Antibody Fv design against a Burkholderiales core-binding (CB) domain-containing protein

Target, a core-binding (CB) domain-containing protein from Burkholderiales: MGQHIRLTSREIAYFTYLTDIEPVGIKTLDDLDAYIRRCKRHYWGHSPQTRQLHRLIDEALASCMASIQASA

Starting Fv, numbered sequentially along each chain: VH: QVQLVQSGAEVQKPGASVKVSCKASGYTFTGFIMNWVRQATGQGLEWMGWMFPKDGITGYAQKFQGRVTLTRNTSISTAYMELTSLRSEDTAVYYCATLGPDDSGYPGLLAYWGQGTLVTVSS VL: DIQLTQSPSSLSASVGDSVTITCRASQGISNLLAWYQQRPGKVPEVLIYAASNLYSGVPSRFSGSGSGTDFTLTISSLQPEDVATYYCQKLSLRPSTFGQGTRLEIK

Modelled complex:
Amino acid sequence: MGQHIRLTSREIAYFTYLTDIEPVGIKTLDDLDAYIRRCKRHYWGHSPQTRQLHRLIDEALASCMASIQASA
Amino acid sequence: QVQLVQSGAEVQKPGASVKVSCKASGYTFTGFIMNWVRQATGQGLEWMGWMFPKDGITGYAQKFQGRVTLTRNTSISTAYMELTSLRSEDTAVYYCATLGPDDSGYPGLLAYWGQGTLVTVSS
Amino acid sequence: DIQLTQSPSSLSASVGDSVTITCRASQGISNLLAWYQQRPGKVPEVLIYAASNLYSGVPSRFSGSGSGTDFTLTISSLQPEDVATYYCQKLSLRPSTFGQGTRLEIK
Repeated sequence: MGQHIRLTSREIAYFTYLTDIEPVGIKTLDDLDAYIRRCKRHYWGHSPQTRQLHRLIDEALASCMASIQASA
Repeated sequence: QVQLVQSGAEVQKPGASVKVSCKASGYTFTGFIMNWVRQATGQGLEWMGWMFPKDGITGYAQKFQGRVTLTRNTSISTAYMELTSLRSEDTAVYYCATLGPDDSGYPGLLAYWGQGTLVTVSS
Repeated sequence: DIQLTQSPSSLSASVGDSVTITCRASQGISNLLAWYQQRPGKVPEVLIYAASNLYSGVPSRFSGSGSGTDFTLTISSLQPEDVATYYCQKLSLRPSTFGQGTRLEIK
């Protein structure tokens, strides 16, 4: 069961700042997961820069999830 | 008050290296990405790269990849930019800049700038 | 890589005029666009962030608009202290980039 969610303008900006890939049409947690997978697929590899990017994306996701749950 | 104070002007010969320092105060140094931007006399702003002081991870503009190294010493809240294999076209003012604890909080915005460091490369 | 192209490269206008400077991105960048003013001999200063938000302390005669690829900076009622070079910047942890600048002079 997918609950409807909405990213804030600041969350959208931060994800786009990190990745240059805007999270468009994010309405469910599945949409968000697909967006995260797209970003990591685009920036694949094992360099320190890639690992740090993936870490920053994961931290942003965790913050976003906490904010979604607090609003429920 | 957020302040970024850079080291003094440098004169170098072609082929040498330069290291510019940027001492931060008035905010949590490790919390914000530090950027480096240069400007040749009469020319536009040129972004060089970023460094996250918390872990030292960097990203560089393609033009500078292989010649620029951005580092920091967190115990003294100081960022460094080293540029190697200098050429006359590297003559420019070099700036550090950051978002800092800016009220907008908008990622990537360069709200605070150092005073600039003139690096002159001449034979 | 995303390119930013400013137009015009320079302009000359009279006190009291309204002027518009444009910045075009080679591909969409959402609202991740800031405008900076650099007065002669000074360091750059923020004018506008998120394409349209006026930075704290900036006079209200400055305004920004646009999203995606086409952005504008408007200066209404031009003042003598507005003599400067204006830059747009794509805000990104991926390589950031500046427009080439627009030099504004008062005639």

All structures and binding effects here were computed, and none was tested experimentally.

With heavy Gly105→Arg + light Leu91→Ile in place, predicted binding was weaker than for the parent (the best design so far, initially the starting Fv). The Gly105 backbone had hydrogen-bonded to target Arg10, while Leu91 only grazed target Tyr17. The variant had no reliable pose, but the two arginines may have repelled each other.

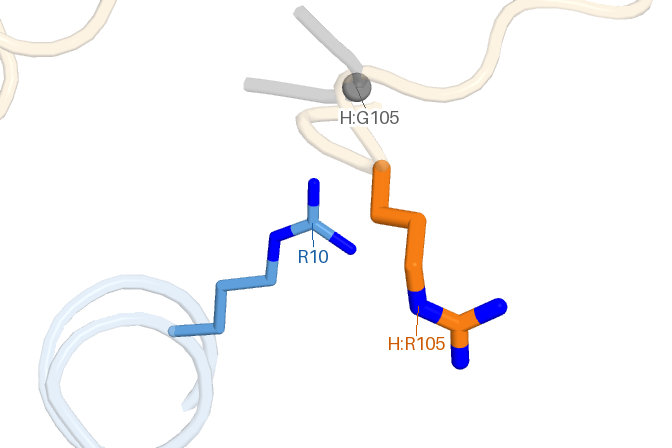
Heavy Gly105→Arg near target Arg10, with old side chains gray, new ones orange and target residues blue. Dashes in these pictures mark polar contacts in a single prediction; the text counts only contacts that most of the models share.

After light Leu93→Ile, the predicted affinity was lower. Leu93, in CDR-L3, had packed against target Tyr17 and Leu18 and shared a main-chain hydrogen bond with Tyr17. Isoleucine is just as hydrophobic but differently shaped, and it gave no dependable pose.

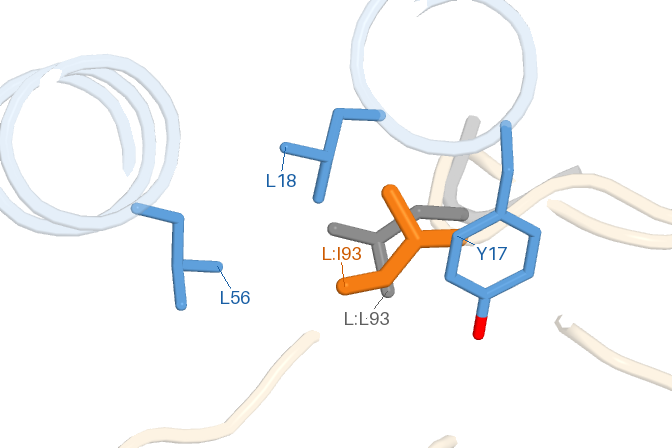
Light Leu93→Ile with target Tyr17, Leu18 and Leu56.

Model output for light Ser30→Ala + Leu93→Asp showed impaired binding, with no settled pose. Alanine lacked the hydroxyl that had bonded to target Glu22. Aspartate brought a negative charge near the target's backbone carbonyls and Asp20, so either substitution could have been costly.

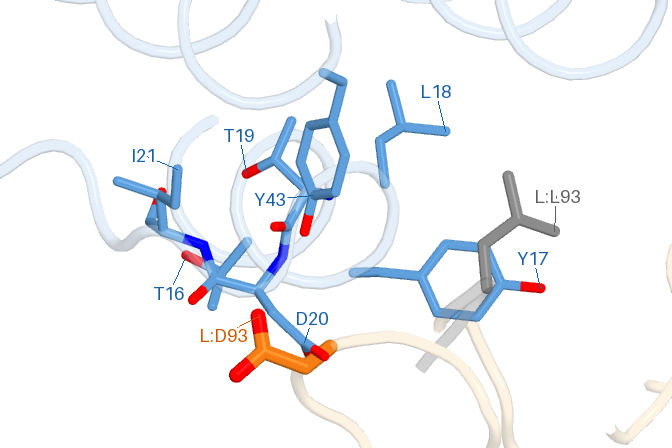
Light Leu93→Asp overlaid on the parent's pose, with target Thr16 through Ile21 and Tyr43.

When we introduced light Leu93→Val, we saw looser predicted binding and an uncertain pose. Like isoleucine, valine may have given up leucine's fit against target Tyr17 and Leu18 without offering a polar interaction in return.

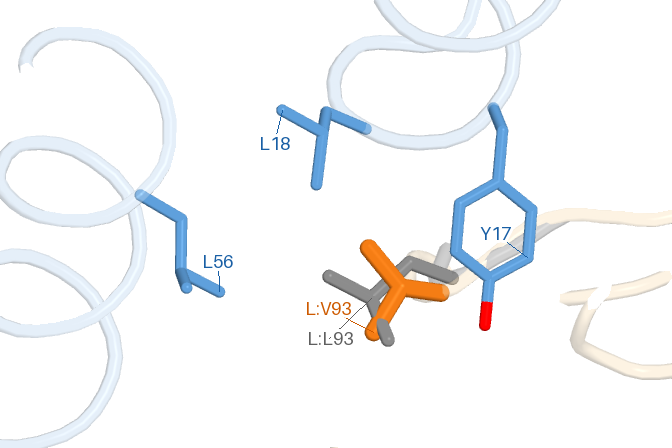
Light Leu93→Val with target Tyr17, Leu18 and Leu56.

With heavy Thr58→Trp + light Leu93→Thr in place, modelled binding was stronger than for the parent. Thr93 lost the packing on target Leu18, kept both Tyr17 contacts and added hydrogen bonds to the backbone of both residues. Trp58, like Thr58, only brushed target Gln49, while heavy Asp55 gained a salt bridge to target Arg55. Threonine is shaped like valine, which suggests that its hydroxyl mattered, although neither substitution was tested alone. Both were carried forward.

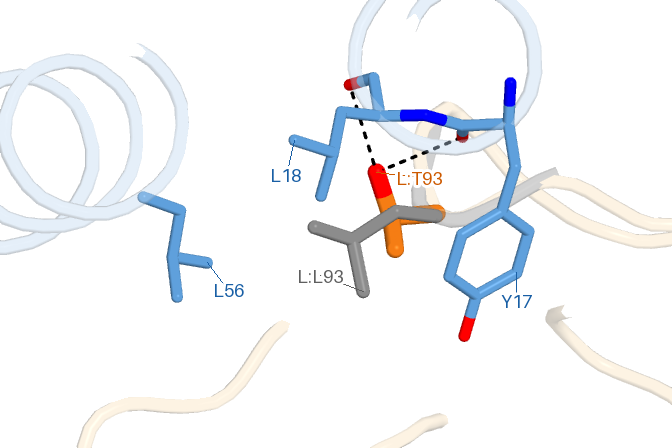
Light Leu93→Thr with target Tyr17, Leu18 and Leu56.

After heavy Tyr106→Phe, the predicted affinity was much higher, and this variant became the parent. Both rings packed on target Ala13 from CDR-H3, and light Arg94 gained packing on target Leu53. A ring without a hydroxyl may suit the nonpolar alanine better, but the contacts did not explain so large a gain.

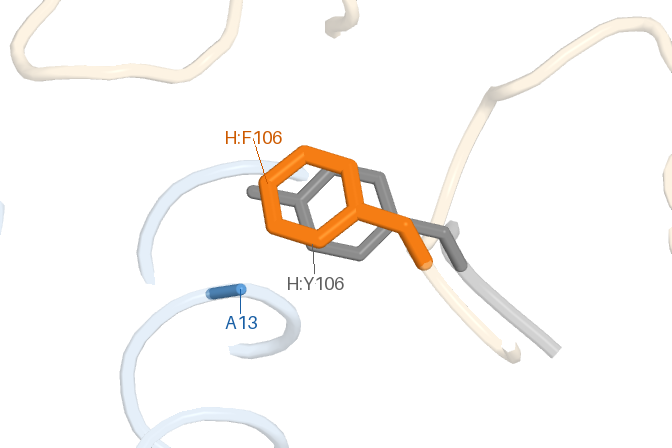
Heavy Tyr106→Phe with target Ala13.

Model output for heavy Gly108→Tyr + light Leu91→Trp indicated severely impaired binding. Both original residues had lain at the fringe of target Tyr17. No reliable pose emerged, possibly because the large rings crowded that tyrosine or distorted the binder's loops.

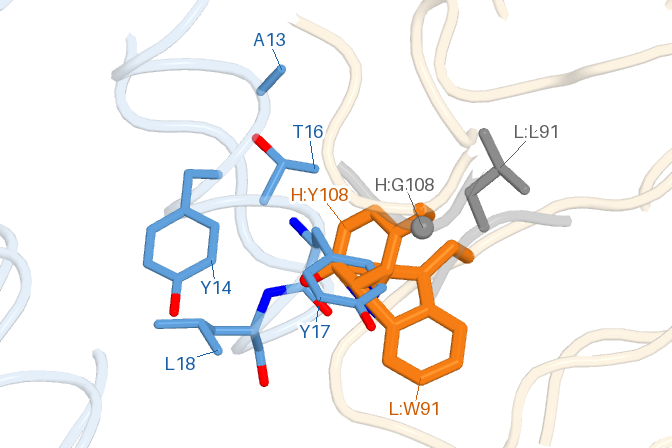
Heavy Gly108→Tyr + light Leu91→Trp overlaid on the parent's pose, with target Ala13, Tyr14 and Thr16 through Leu18.

Introducing light Lys90→His gave far looser predicted binding and no dependable pose. Lys90 had formed a salt bridge with target Asp20. Histidine is shorter and mostly uncharged at neutral pH, so it probably could not replace that interaction.

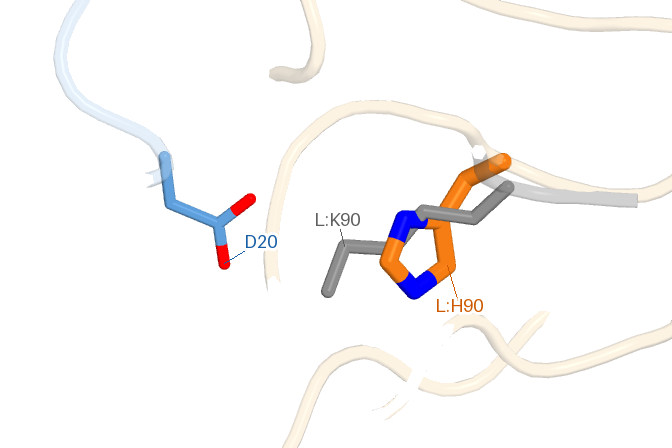
Light Lys90→His overlaid on the parent's pose, with target Asp20.

With light Ser30→Tyr + Leu32→Ile in place, computed binding was much weaker than for the parent. In CDR-L1, Tyr30 traded serine's hydrogen bond to target Glu22 for one to target Ser9, and packed on target Ser9, Ile12, Ala13 and Glu22. Ile32 kept target Thr16 but exchanged Tyr17 for Ala13. Heavy Phe106 and light Ser92 gained contacts with target Tyr17, and light Ile2 with target Asp20. However, heavy Ile33, Ser104 and Pro107 lost their contacts with target Tyr17, Arg10 and Ala13, respectively. The new contacts apparently did not repay those losses.

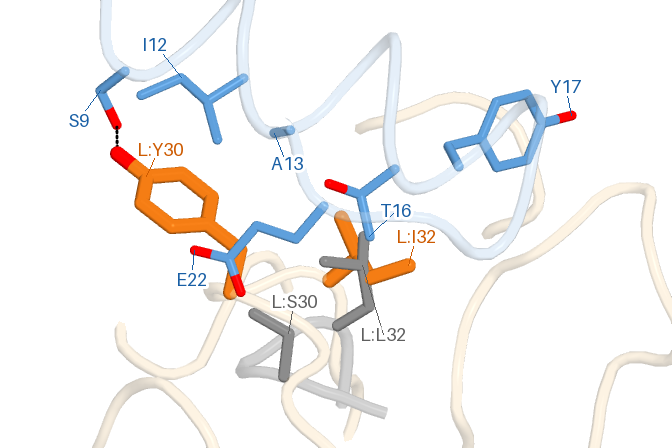
Light Ser30→Tyr + Leu32→Ile with target Ser9, Ile12, Ala13, Thr16, Tyr17 and Glu22.

After light Thr93→Ile + Arg94→Ile, the predicted affinity was far lower and the pose was unresolved. Arg94 had hydrogen-bonded to the backbone of target Leu18 and packed on target Leu18, Thr19, Asp20, Tyr43 and Leu53. Isoleucine could supply neither arginine's reach and charge nor threonine's hydroxyl.

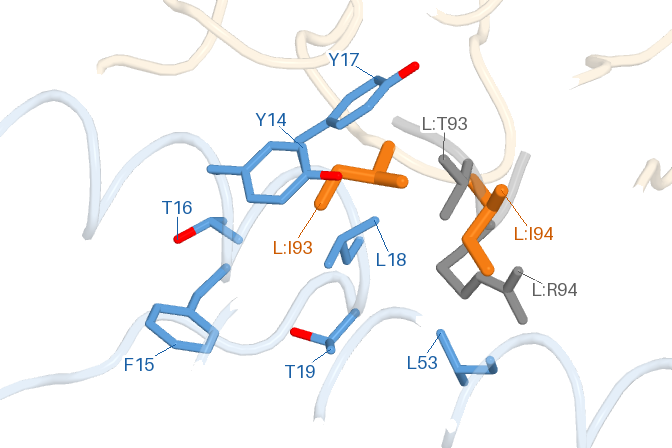
Light Thr93→Ile + Arg94→Ile overlaid on the parent's pose, with target Tyr14 through Thr19 and Leu53.

Model output for heavy Ile57→Lys + light Arg94→Gly showed greatly impaired binding, without a trustworthy pose. Glycine removed the whole side chain that had spanned the target's Asp20 loop and neighboring helices. Lysine put a charge where Ile57 had packed on target Gln52. Their separate effects were unknown.

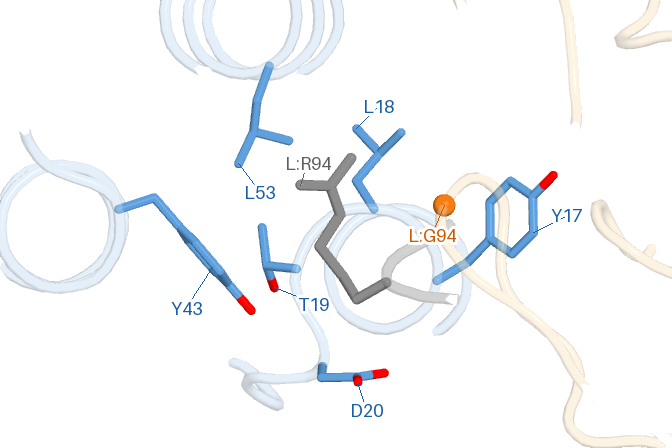
Light Arg94→Gly overlaid on the parent's pose, with target Tyr17 through Asp20, Tyr43 and Leu53.

When we introduced light Thr93→Val + Arg94→Ile, we saw much looser predicted binding and no settled pose. Valine preserved threonine's shape, but neither new side chain could hydrogen-bond to the target backbone around Tyr17 and Leu18, which probably contributed.

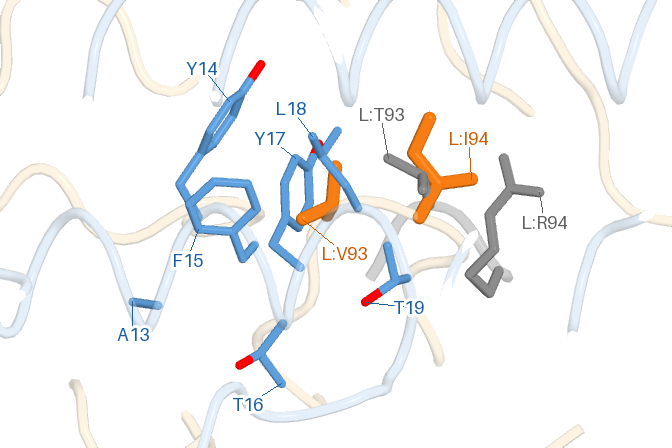
Light Thr93→Val + Arg94→Ile overlaid on the parent's pose, with target Ala13 through Thr19.

With heavy Ile33→Phe + Phe52→Tyr in place, predicted binding was stronger than for the parent, and both were kept. Phe33 in CDR-H1 still packed on target Tyr17, and Tyr52 in CDR-H2 still packed on target Leu56. Heavy Asp55 gained packing on target Gln52, and heavy Ile57 on target Pro48 and Gln49. The pair may have seated CDR-H2 more closely against that helix.

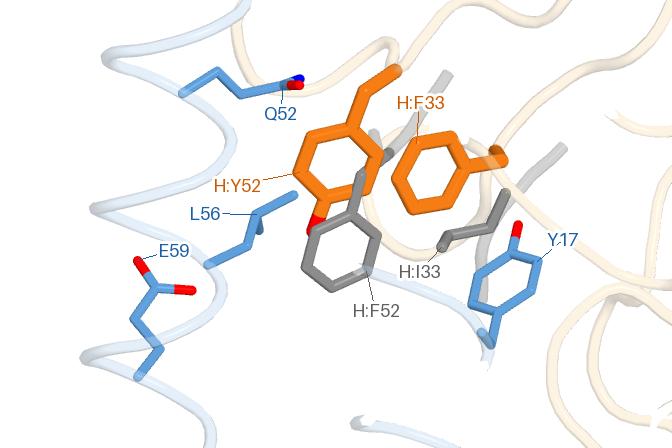
Heavy Ile33→Phe + Phe52→Tyr with target Tyr17, Gln52, Leu56 and Glu59.

After heavy Pro107→Glu + light Ser92→Ala, the modelled affinity was much lower, with no reliable pose. Pro107 had nestled against target Ala13, Tyr14 and Tyr17, a largely nonpolar patch likely to disfavor glutamate. Alanine also lacked the hydroxyl with which Ser92 had bonded to target Asp20.

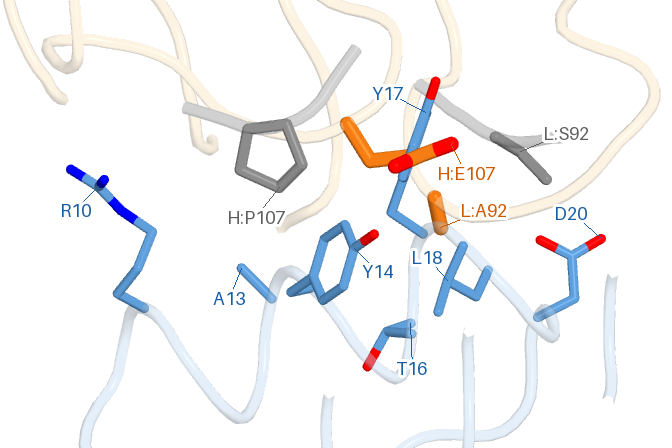
Heavy Pro107→Glu + light Ser92→Ala overlaid on the parent's pose, with target Arg10, Ala13, Tyr14, Thr16 through Leu18 and Asp20.

Model output for light Leu91→Val + Thr93→Asp indicated strongly impaired binding and an uncertain pose. Leu91 had made only marginal contact with target Tyr17. Unlike threonine, charged aspartate cannot donate a side-chain hydrogen bond to backbone carbonyls, so polarity alone may not have sufficed at light 93.

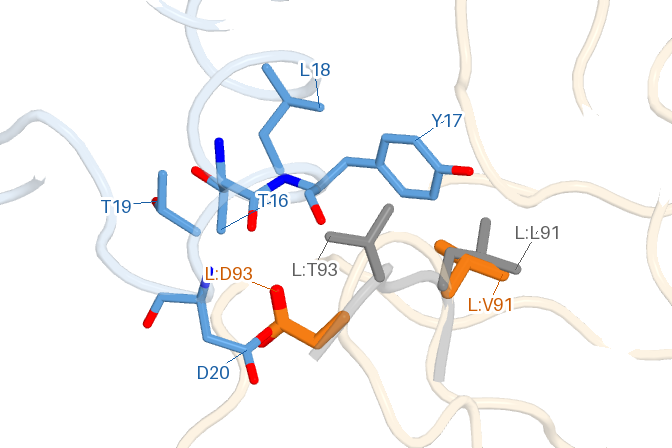
Light Leu91→Val + Thr93→Asp overlaid on the parent's pose, with target Thr16 through Asp20.

Introducing heavy Gly105→Leu + Phe106→Tyr gave far looser predicted binding. Leu105 lost glycine's backbone hydrogen bond to target Arg10 and made no persistent contact, while Tyr106 still packed on target Ala13. The loop may need glycine's flexibility, but reversing the favorable Phe106 substitution could also explain the drop.

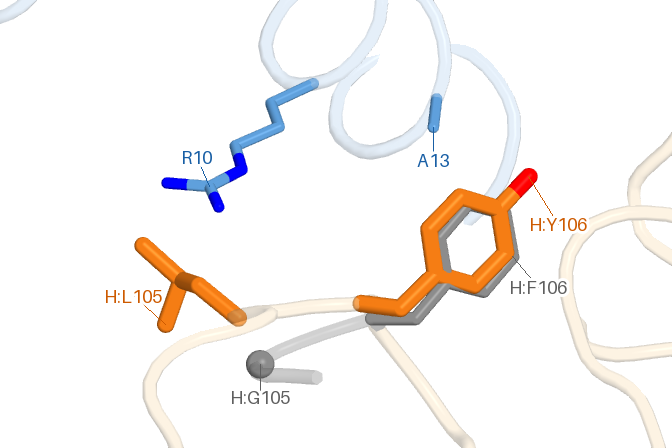
Heavy Gly105→Leu + Phe106→Tyr with target Arg10 and Ala13.

The best design overall carried heavy Ile33→Phe + Phe52→Tyr + Thr58→Trp + Tyr106→Phe and light Leu93→Thr. It had a confidently modelled interface and was predicted to bind far better than the starting Fv.

Final Fv: VH: QVQLVQSGAEVQKPGASVKVSCKASGYTFTGFFMNWVRQATGQGLEWMGWMYPKDGIWGYAQKFQGRVTLTRNTSISTAYMELTSLRSEDTAVYYCATLGPDDSGFPGLLAYWGQGTLVTVSS VL: DIQLTQSPSSLSASVGDSVTITCRASQGISNLLAWYQQRPGKVPEVLIYAASNLYSGVPSRFSGSGSGTDFTLTISSLQPEDVATYYCQKLSTRPSTFGQGTRLEIK

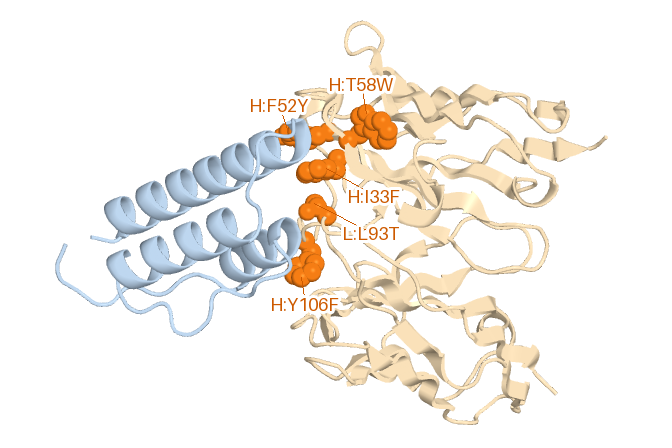
The final complex, with the target pale blue, the binder pale orange and side chains that differ from the start as orange spheres.

The predictions favored nonpolar packing on the target helix bearing Ala13, Tyr14 and Tyr17, supplied by heavy Phe33, Phe106 and Pro107 and light Leu32, with the heavy Ser104 and Gly105 backbone bonding to target Arg10. From target Tyr17 to Glu22, they favored hydrogen-bond donors and positive charge on the light chain: Thr93 and Arg94 for the backbone, Lys90 and Ser92 for Asp20, and Ser30 for Glu22. Along the target helix from Pro48 to Leu56, the favored design used heavy Trp50, Tyr52 and Ile57 for packing, the Trp58 backbone for a hydrogen bond to Gln49, and Asp55 for a salt bridge to Arg55.

The predictions most directly disfavored tyrosine at heavy 106, histidine at light 90, and isoleucine or valine at light 93. On the less certain evidence of paired substitutions, they also argued against bulk at heavy 105 and 108 or light 30, acids at heavy 107 or light 93, and replacing light Leu91 or Arg94.